Scientist: The target is a bacterial winged helix-turn-helix domain: PRPSEDEKEIIRIGQLEVNQLEHKVSVGGSEVVLTLKEYELLRKFLQHPGIVFSRDKLLNDIWGYEFSGETRTVDVHIRTLRQKLGEAGELIETIRGVGYRMAAVK

The starting design is an 86-residue minibinder: PIEEQIKIIQEAYEEVMEDIEEEINNQAQAPPQPNLFGNKQQRRRRRRRGRRGGTTKKEKREKLEKYEKQLQKDLEEIIEELEQQT

Structure prediction before any mutation:
């Protein structure tokens, strides 16, 4: 028997489904292809629903502290992620002046 | 698939630049508008050097150019990364 719940193979929120073992993302049953950065952003949000992450924290956590680019590059990736997720992209909320979070789904 | 991904990212960069421009405009402009209606006489309350007003507008333009340059550099790096993925 596998360890239950400590290793969530599939994370679901609304129409969004992430299979962490296969690195597959689906929305409404249709697979969505994400870049590595987009996948890592989504995964971070799913692991911490409701938590607001600043752009700097996301940059450091996903791109690493050695990244020398512009912090607003996080904004770009949030937008591409939202576009690729379609309706599920609305789950990613912008908290003006603070950062981004995954909404809790009822 | 590579051309579509580049298009998506380019469009996202354009939208972020629009957001940056709006933020800079709001940051500078929630403020007083020496806007005159009603045939009021212009009054030069303070004949301070015009550099204050002119400098603020110039600083805004320089900020936008700086963001644009840095973001364009980041965009080029992302496109190179995508092209390497084939």
């Amino acid at each position: 028997p596998r360890p239950s719940e400590d290793e969530k193979e599939i994370i679901r929120i609304g129409q969004l489904e992430v299979n962490q073992l296969e690195h597959k993302v689906s929305v409404g049953g249709s697979e969505v292809v994400l870049t590595l950065k987009e996948y890592e952003l989504l995964r971070k949000f799913l692991q911490h629903p409701g938590i607001v992450f600043s752009r700097d924290k996301l940059l450091n956590d996903i791109w690493g502290y050695e990244f020398s680019g512009e912090t607003r590059t996080v904004d770009v990736h949030i937008r591409t992620l939202r576009q690729k997720l379609g309706e599920a992209g609305e789950l990613i909320e912008t908290i003006r002046g603070v950062g981004y979070r995954m909404a809790a789904v009822k | 698939p590579i051309e579509e991904q580049i298009k998506i990212i380019q469009e996202a960069y354009e939208e972020v630049m629009e957001d940056i421009e709006e933020e800079i405009n709001n940051q500078a402009q929630a403020p007083p508008q020496p806007n005159l209606f009603g045939n009021k006489q212009q009054r030069r309350r303070r004949r301070r050097r015009g550099r204050r007003g002119g400098t603020t507008k110039k600083e805004k333009r320089e900020k936008l150019e700086k963001y644009e340059k840095q973001l364009q550099k980041d965009l080029e790096e992302i496109i190179e990364e995508l092209e390497q993925q084939t």

Where do they meet?

Colleague: Binder helices 1 and 3 lie against a mostly helical stretch of the target, from loop residue Glu70 to Lys84. The target's Arg72 and Arg79 form salt bridges with helix 1, while its Val76 and Thr80 offer packing surface. All structures and outcomes here come from computational predictions and their interface score, with nothing measured in the lab.

Scientist: How does D19N+I20V compare with the start, our baseline?

Colleague: It is predicted to be strongly deleterious. In helix 1, Asp19 forms a salt bridge with target Arg79, and Ile20 rests against target Arg72. Asparagine removes the charge and valine shortens the reach, so either could be responsible. The mutant has no reliable pose to inspect.

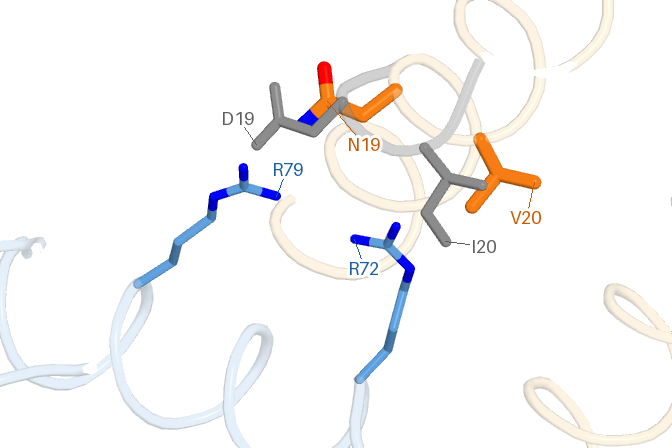
D19N+I20V near target Arg72 and Arg79, with old side chains gray, new ones orange and target residues blue. Dashes in these pictures mark polar contacts in a single prediction; the description keeps to bonds found in a majority of the models.

Scientist: What about K66Y+I78M, in helix 3?

Colleague: That mutant is far superior by the score and becomes the baseline. Lys66 had no lasting contact, whereas tyrosine grazes target Glu70. Methionine packs against target His77, as isoleucine did. Elsewhere, binder Gln5, Gln70 and Leu71 gain contacts with target Val33, Glu70 and Thr73 respectively, while binder Ala12 leaves target Val76 and binder Asp74 leaves target Gly69 and the Glu70 backbone. The flexible methionine or the broad ring may let the helices settle differently, but their effects aren't separated.

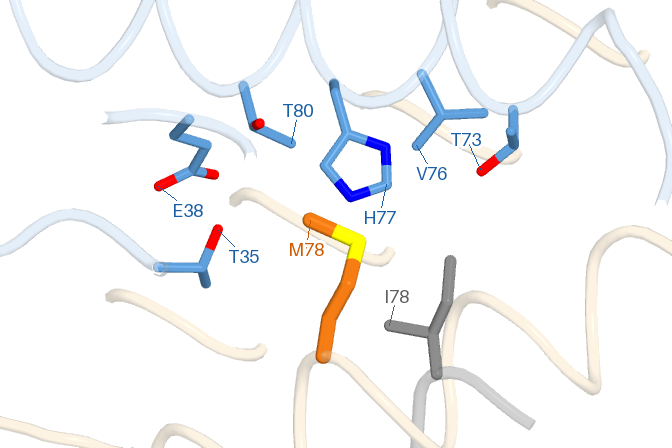
I78M with nearby target residues, including Thr73, Val76, His77 and Thr80.

Scientist: And I8L+I20E?

Colleague: Strongly deleterious in the prediction, with no trustworthy pose. Binder Ile8 packs against target Thr80 and Gln83, and leucine branches differently. Glutamate might seem a natural partner for target Arg72, but it sacrifices Ile20's nonpolar surface. Either loss of fit is plausible.

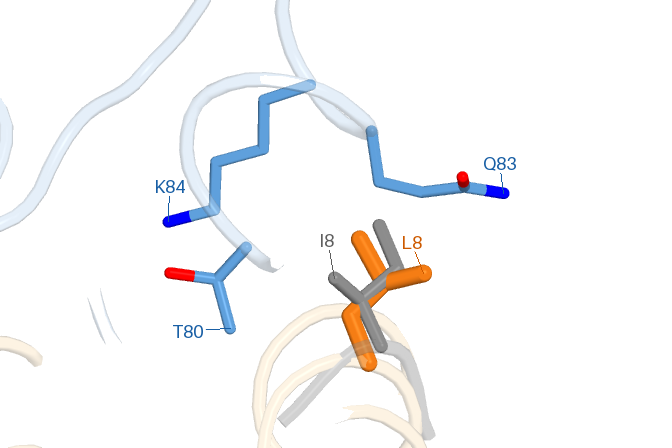
I8L beside target Thr80, Gln83 and Lys84.

Scientist: How does D19Q+I20Y fare?

Colleague: It is far inferior by the score. Gln19 forms a hydrogen bond to target Arg79 in place of the salt bridge, and Tyr20 only brushes target Arg72. Both contacts appear weaker, so I can't blame just one.

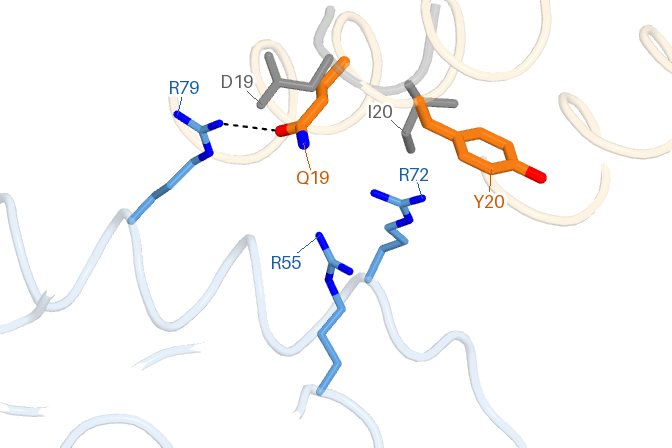
D19Q+I20Y with target Arg55, Arg72 and Arg79.

Scientist: What happens with E23Q+E81S?

Colleague: The pair is predicted to be strongly deleterious. Binder Glu23's salt bridge with target Arg72 becomes a hydrogen bond. In helix 3, Glu81 packs against target Thr35 and Leu36 and hydrogen-bonds to the Leu36 backbone, which the short serine scarcely reaches. Binder Leu82 also loses its packing on target Thr35. Lost charge, lost reach or both could explain the drop.

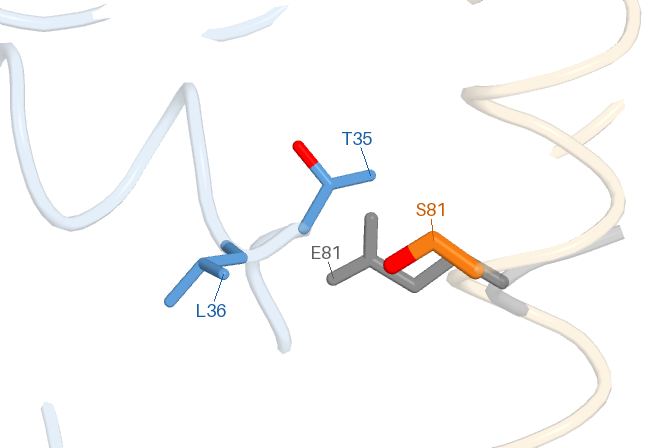
E81S beside target Thr35 and Leu36.

Scientist: And Q70A+D74T, in helix 3?

Colleague: This is predicted to be beneficial, so it joins K66Y+I78M in the baseline. Binder Ala70 still packs against target Glu70. Thr74 keeps aspartate's hydrogen bond and packing with target Thr73 and adds contact with target Val76, which plausibly suits its methyl group. Binder Tyr66 now packs against target Glu70, binder Leu71 trades target Thr73 for Val76, and binder Gln5 leaves target Val33. Closer nonpolar packing may explain the gain, though neither mutation is seen alone.

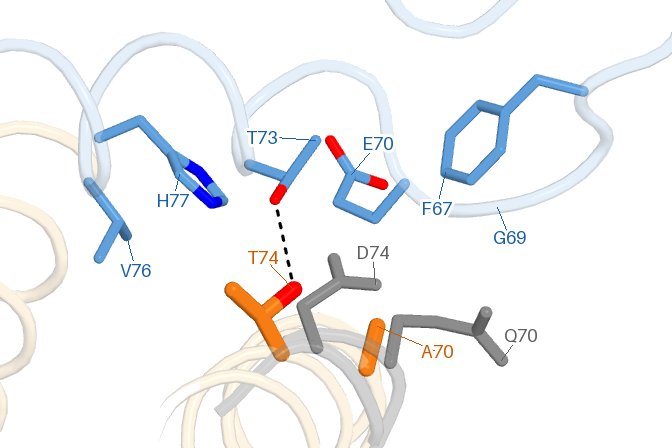
Q70A+D74T with nearby target residues, including Glu70, Thr73 and Val76.

Scientist: What does Q10L+D19E do?

Colleague: It is predicted to be neutral, and the baseline stays. Binder position 10, in helix 1, makes no steady contact either way. The longer Glu19 keeps the salt bridge to target Arg79 and adds one to Arg72, without an evident benefit.

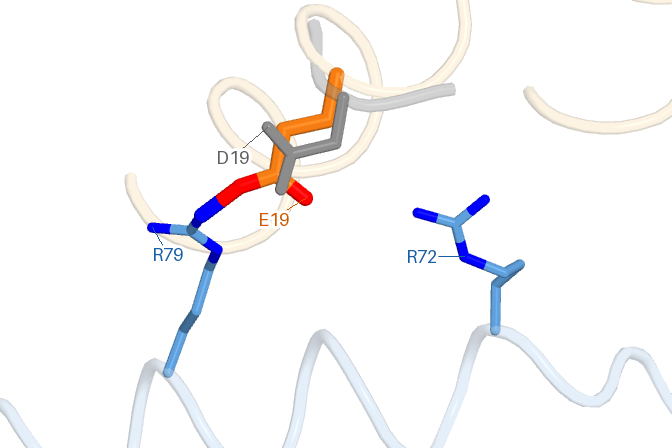
D19E with target Arg72 and Arg79.

Scientist: How about I9T+Y67K?

Colleague: Inferior by the score. In helix 1, Thr9 packs against target Thr80 as isoleucine did. In helix 3, Tyr67 lay against target Glu70 and Arg72; lysine keeps the Glu70 contact and adds a salt bridge, but loses Arg72. Binder Tyr66 also loses its hydrogen bond and packing with target Glu70, although binder Gln5 regains target Val33. The charge pair may be a poor exchange for aromatic packing, but I9T could contribute too.

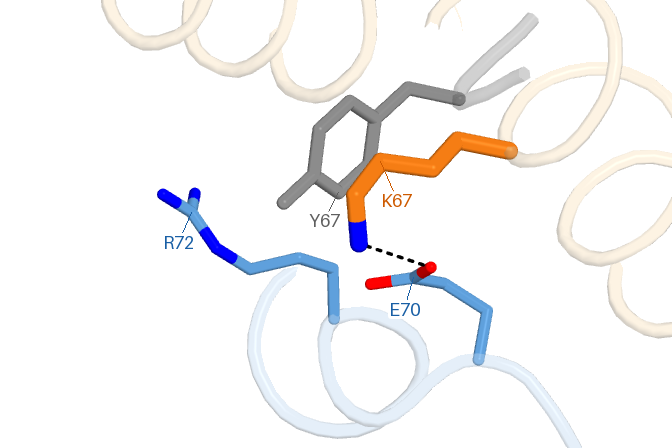
Y67K beside target Glu70 and Arg72.

Scientist: And A12H+V16R, in helix 1?

Colleague: The prediction is strongly deleterious, and no dependable pose emerges. Ala12 sits against target Arg79, and Val16 against target Asp75 and Val76. Both replacements are much larger and probably crowd the interface. Arginine also brings positive charge near the target's arginines.

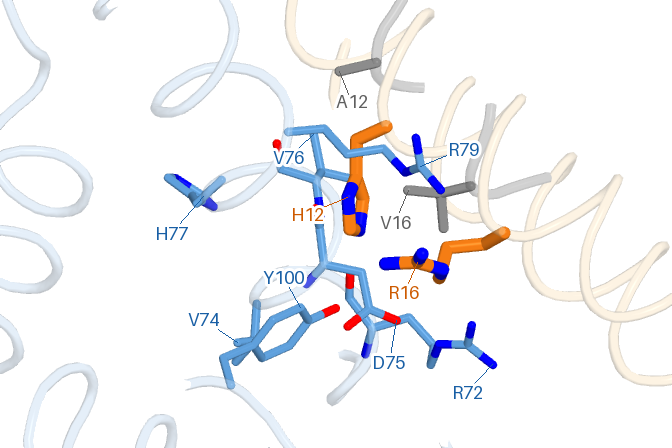
A12H+V16R laid onto the earlier design's pose, with target residues including Arg72, Asp75, Val76 and Arg79.

Scientist: What about V16T+Q41V?

Colleague: About level by the score. Threonine, similar in shape to valine, keeps the packing on target Val76, loses that on Asp75 and hydrogen-bonds to Arg79, perhaps an even trade. Binder position 41, in helix 2, has no stable contact before or after.

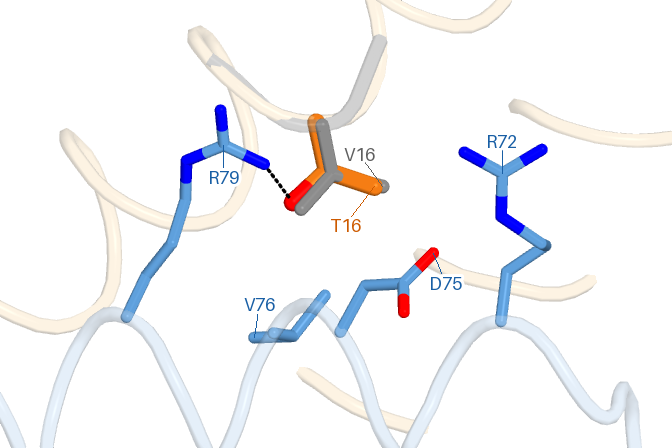
V16T with target Arg72, Asp75, Val76 and Arg79.

Scientist: And D19E+F37I?

Colleague: Neutral in the prediction. Here Glu19 pairs only with target Arg79, just as aspartate does. Binder loop position 37 has no lasting contact with either side chain.

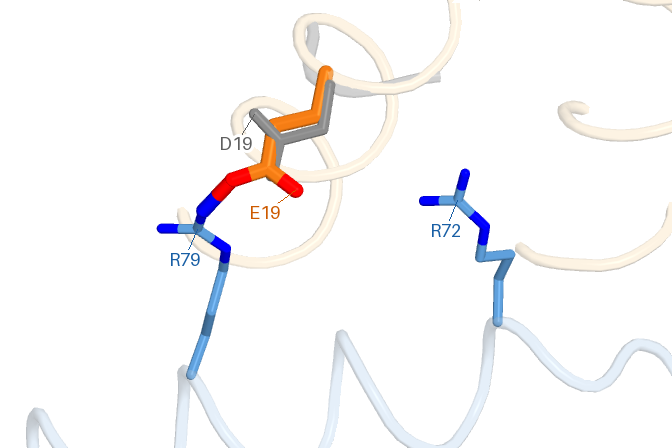
D19E near target Arg72 and Arg79.

Scientist: How does V16T+G50T compare?

Colleague: The score hardly moves. Thr16 again packs against target Val76 and hydrogen-bonds to Arg79. Binder position 50 lies in a loop and doesn't engage the target in either form.

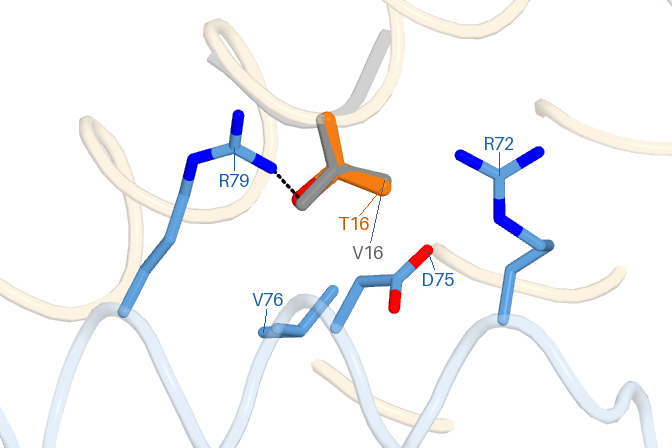
V16T beside target Arg72, Asp75, Val76 and Arg79.

Scientist: And P1G+V16T?

Colleague: Also predicted to be neutral. The binder's first residue makes no steady contact as proline or glycine, and Thr16 makes the same exchange of target Asp75 packing for an Arg79 hydrogen bond.

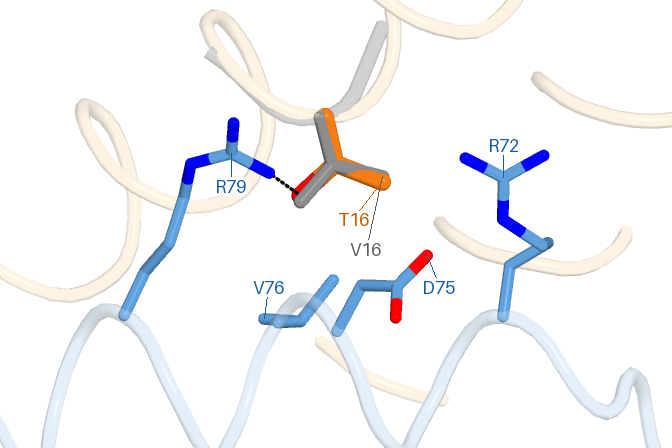
V16T near target Arg72, Asp75, Val76 and Arg79.

Scientist: What about V16T+F37I?

Colleague: It is on a par with the baseline by the score. Thr16 repeats its contacts, and Ile37 stays uninvolved. Across these different partners, threonine looks like an acceptable substitute for valine, with no predicted advantage.

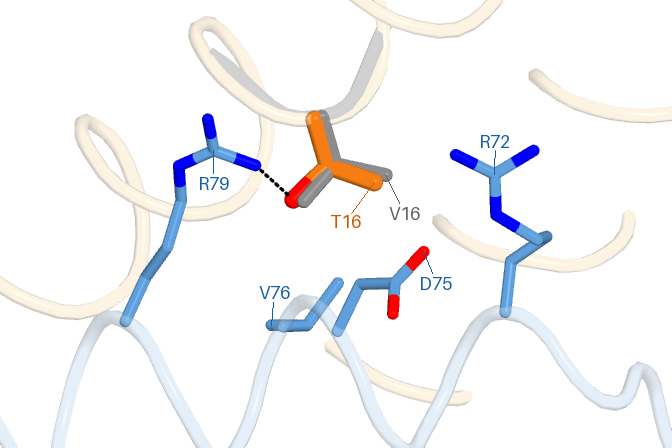
V16T and the surrounding target residues Arg72, Asp75, Val76 and Arg79.

Scientist: What does N26A+K58E do?

Colleague: The predicted effect is neutral. Binder positions 26, in helix 1, and 58, in helix 3, make no persistent target contact before or after, which probably explains why even a charge reversal is tolerated.

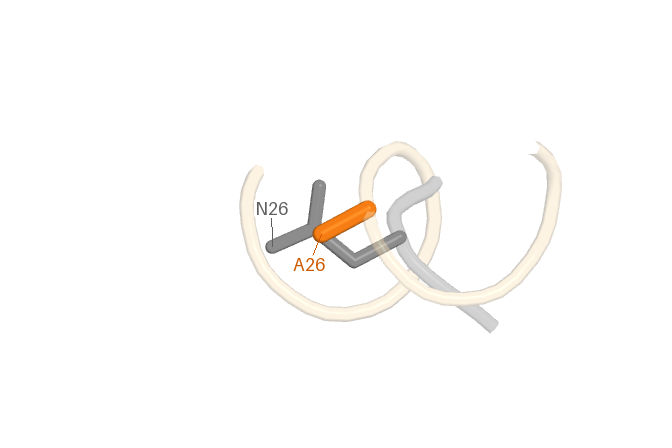
N26A, with no target residue close enough to be drawn.

Scientist: And D19E+R48L?

Colleague: Essentially unchanged by the score. Glu19 bridges target Arg72 and Arg79 but also approaches target Asp75, whose like charge might offset the extra attraction. Binder loop position 48 has no steady contact either way. Each D19E mutant keeps the Arg79 salt bridge and holds level, suggesting that the charge matters more than the length.

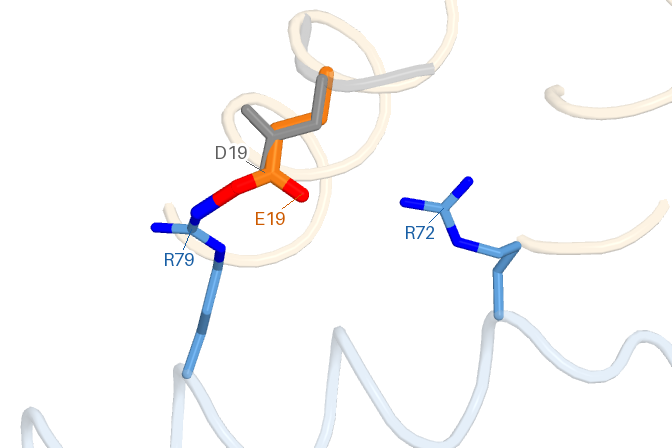
D19E alongside target Arg72 and Arg79.

Scientist: How about L71V+L82Q, in helix 3?

Colleague: That is predicted to be strongly deleterious. Leu71 packs against target Glu70, Arg72 and Val76, which the shorter valine only skims. Binder Tyr66 loses its hydrogen bond and packing with target Glu70, though binder Met78 gains contact with target Val76. Position 82 touches target Thr35 and Lys84 only lightly in both forms. L71V is therefore the likelier cause, although it isn't isolated.

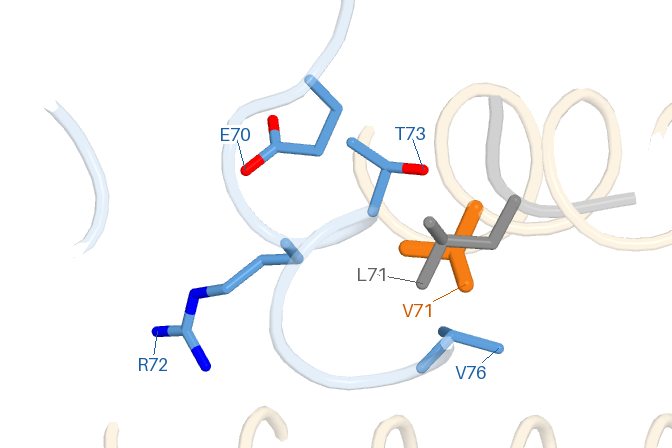
L71V with target Glu70, Arg72, Thr73 and Val76.

Scientist: Which design comes out best overall?

Colleague: The one carrying K66Y+I78M+Q70A+D74T, which is far superior to the start by the score and has a confidently predicted interface: PIEEQIKIIQEAYEEVMEDIEEEINNQAQAPPQPNLFGNKQQRRRRRRRGRRGGTTKKEKREKLEYYEKALQKTLEEMIEELEQQT

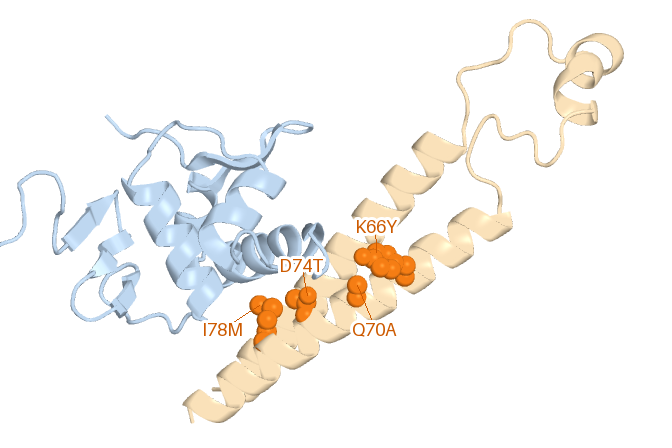
The whole final complex, with the target pale blue, the binder pale orange and side chains that differ from the start as orange spheres.

Scientist: So what does this target want from a binder?

Colleague: On binder helix 1, the predictions favor acids facing the target's arginines: aspartate or glutamate at 19 for Arg79 and Glu23 for Arg72, with Glu15 also pairing with Arg79. Around them, they favor compact packing from Ile8, Ile9, Ala12, Ile20 and valine or threonine at 16.

On binder helix 3, they favor Tyr66, Tyr67 and Ala70 around target Glu70, Leu71 and Thr74 reaching target Val76, Met78 against target His77 and Thr80, and Glu81 reaching the target's Leu36 backbone.

They argue against neutralizing the acids at binder positions 19 and 23, adding bulk at 12 and 16, replacing Ile20, shortening Leu71 or Glu81, and trading Tyr67's ring for a charge. Because the mutations come in pairs, each individual preference is an inference. Changes away from the interface, and extra polar contacts in themselves, bring no predicted gain.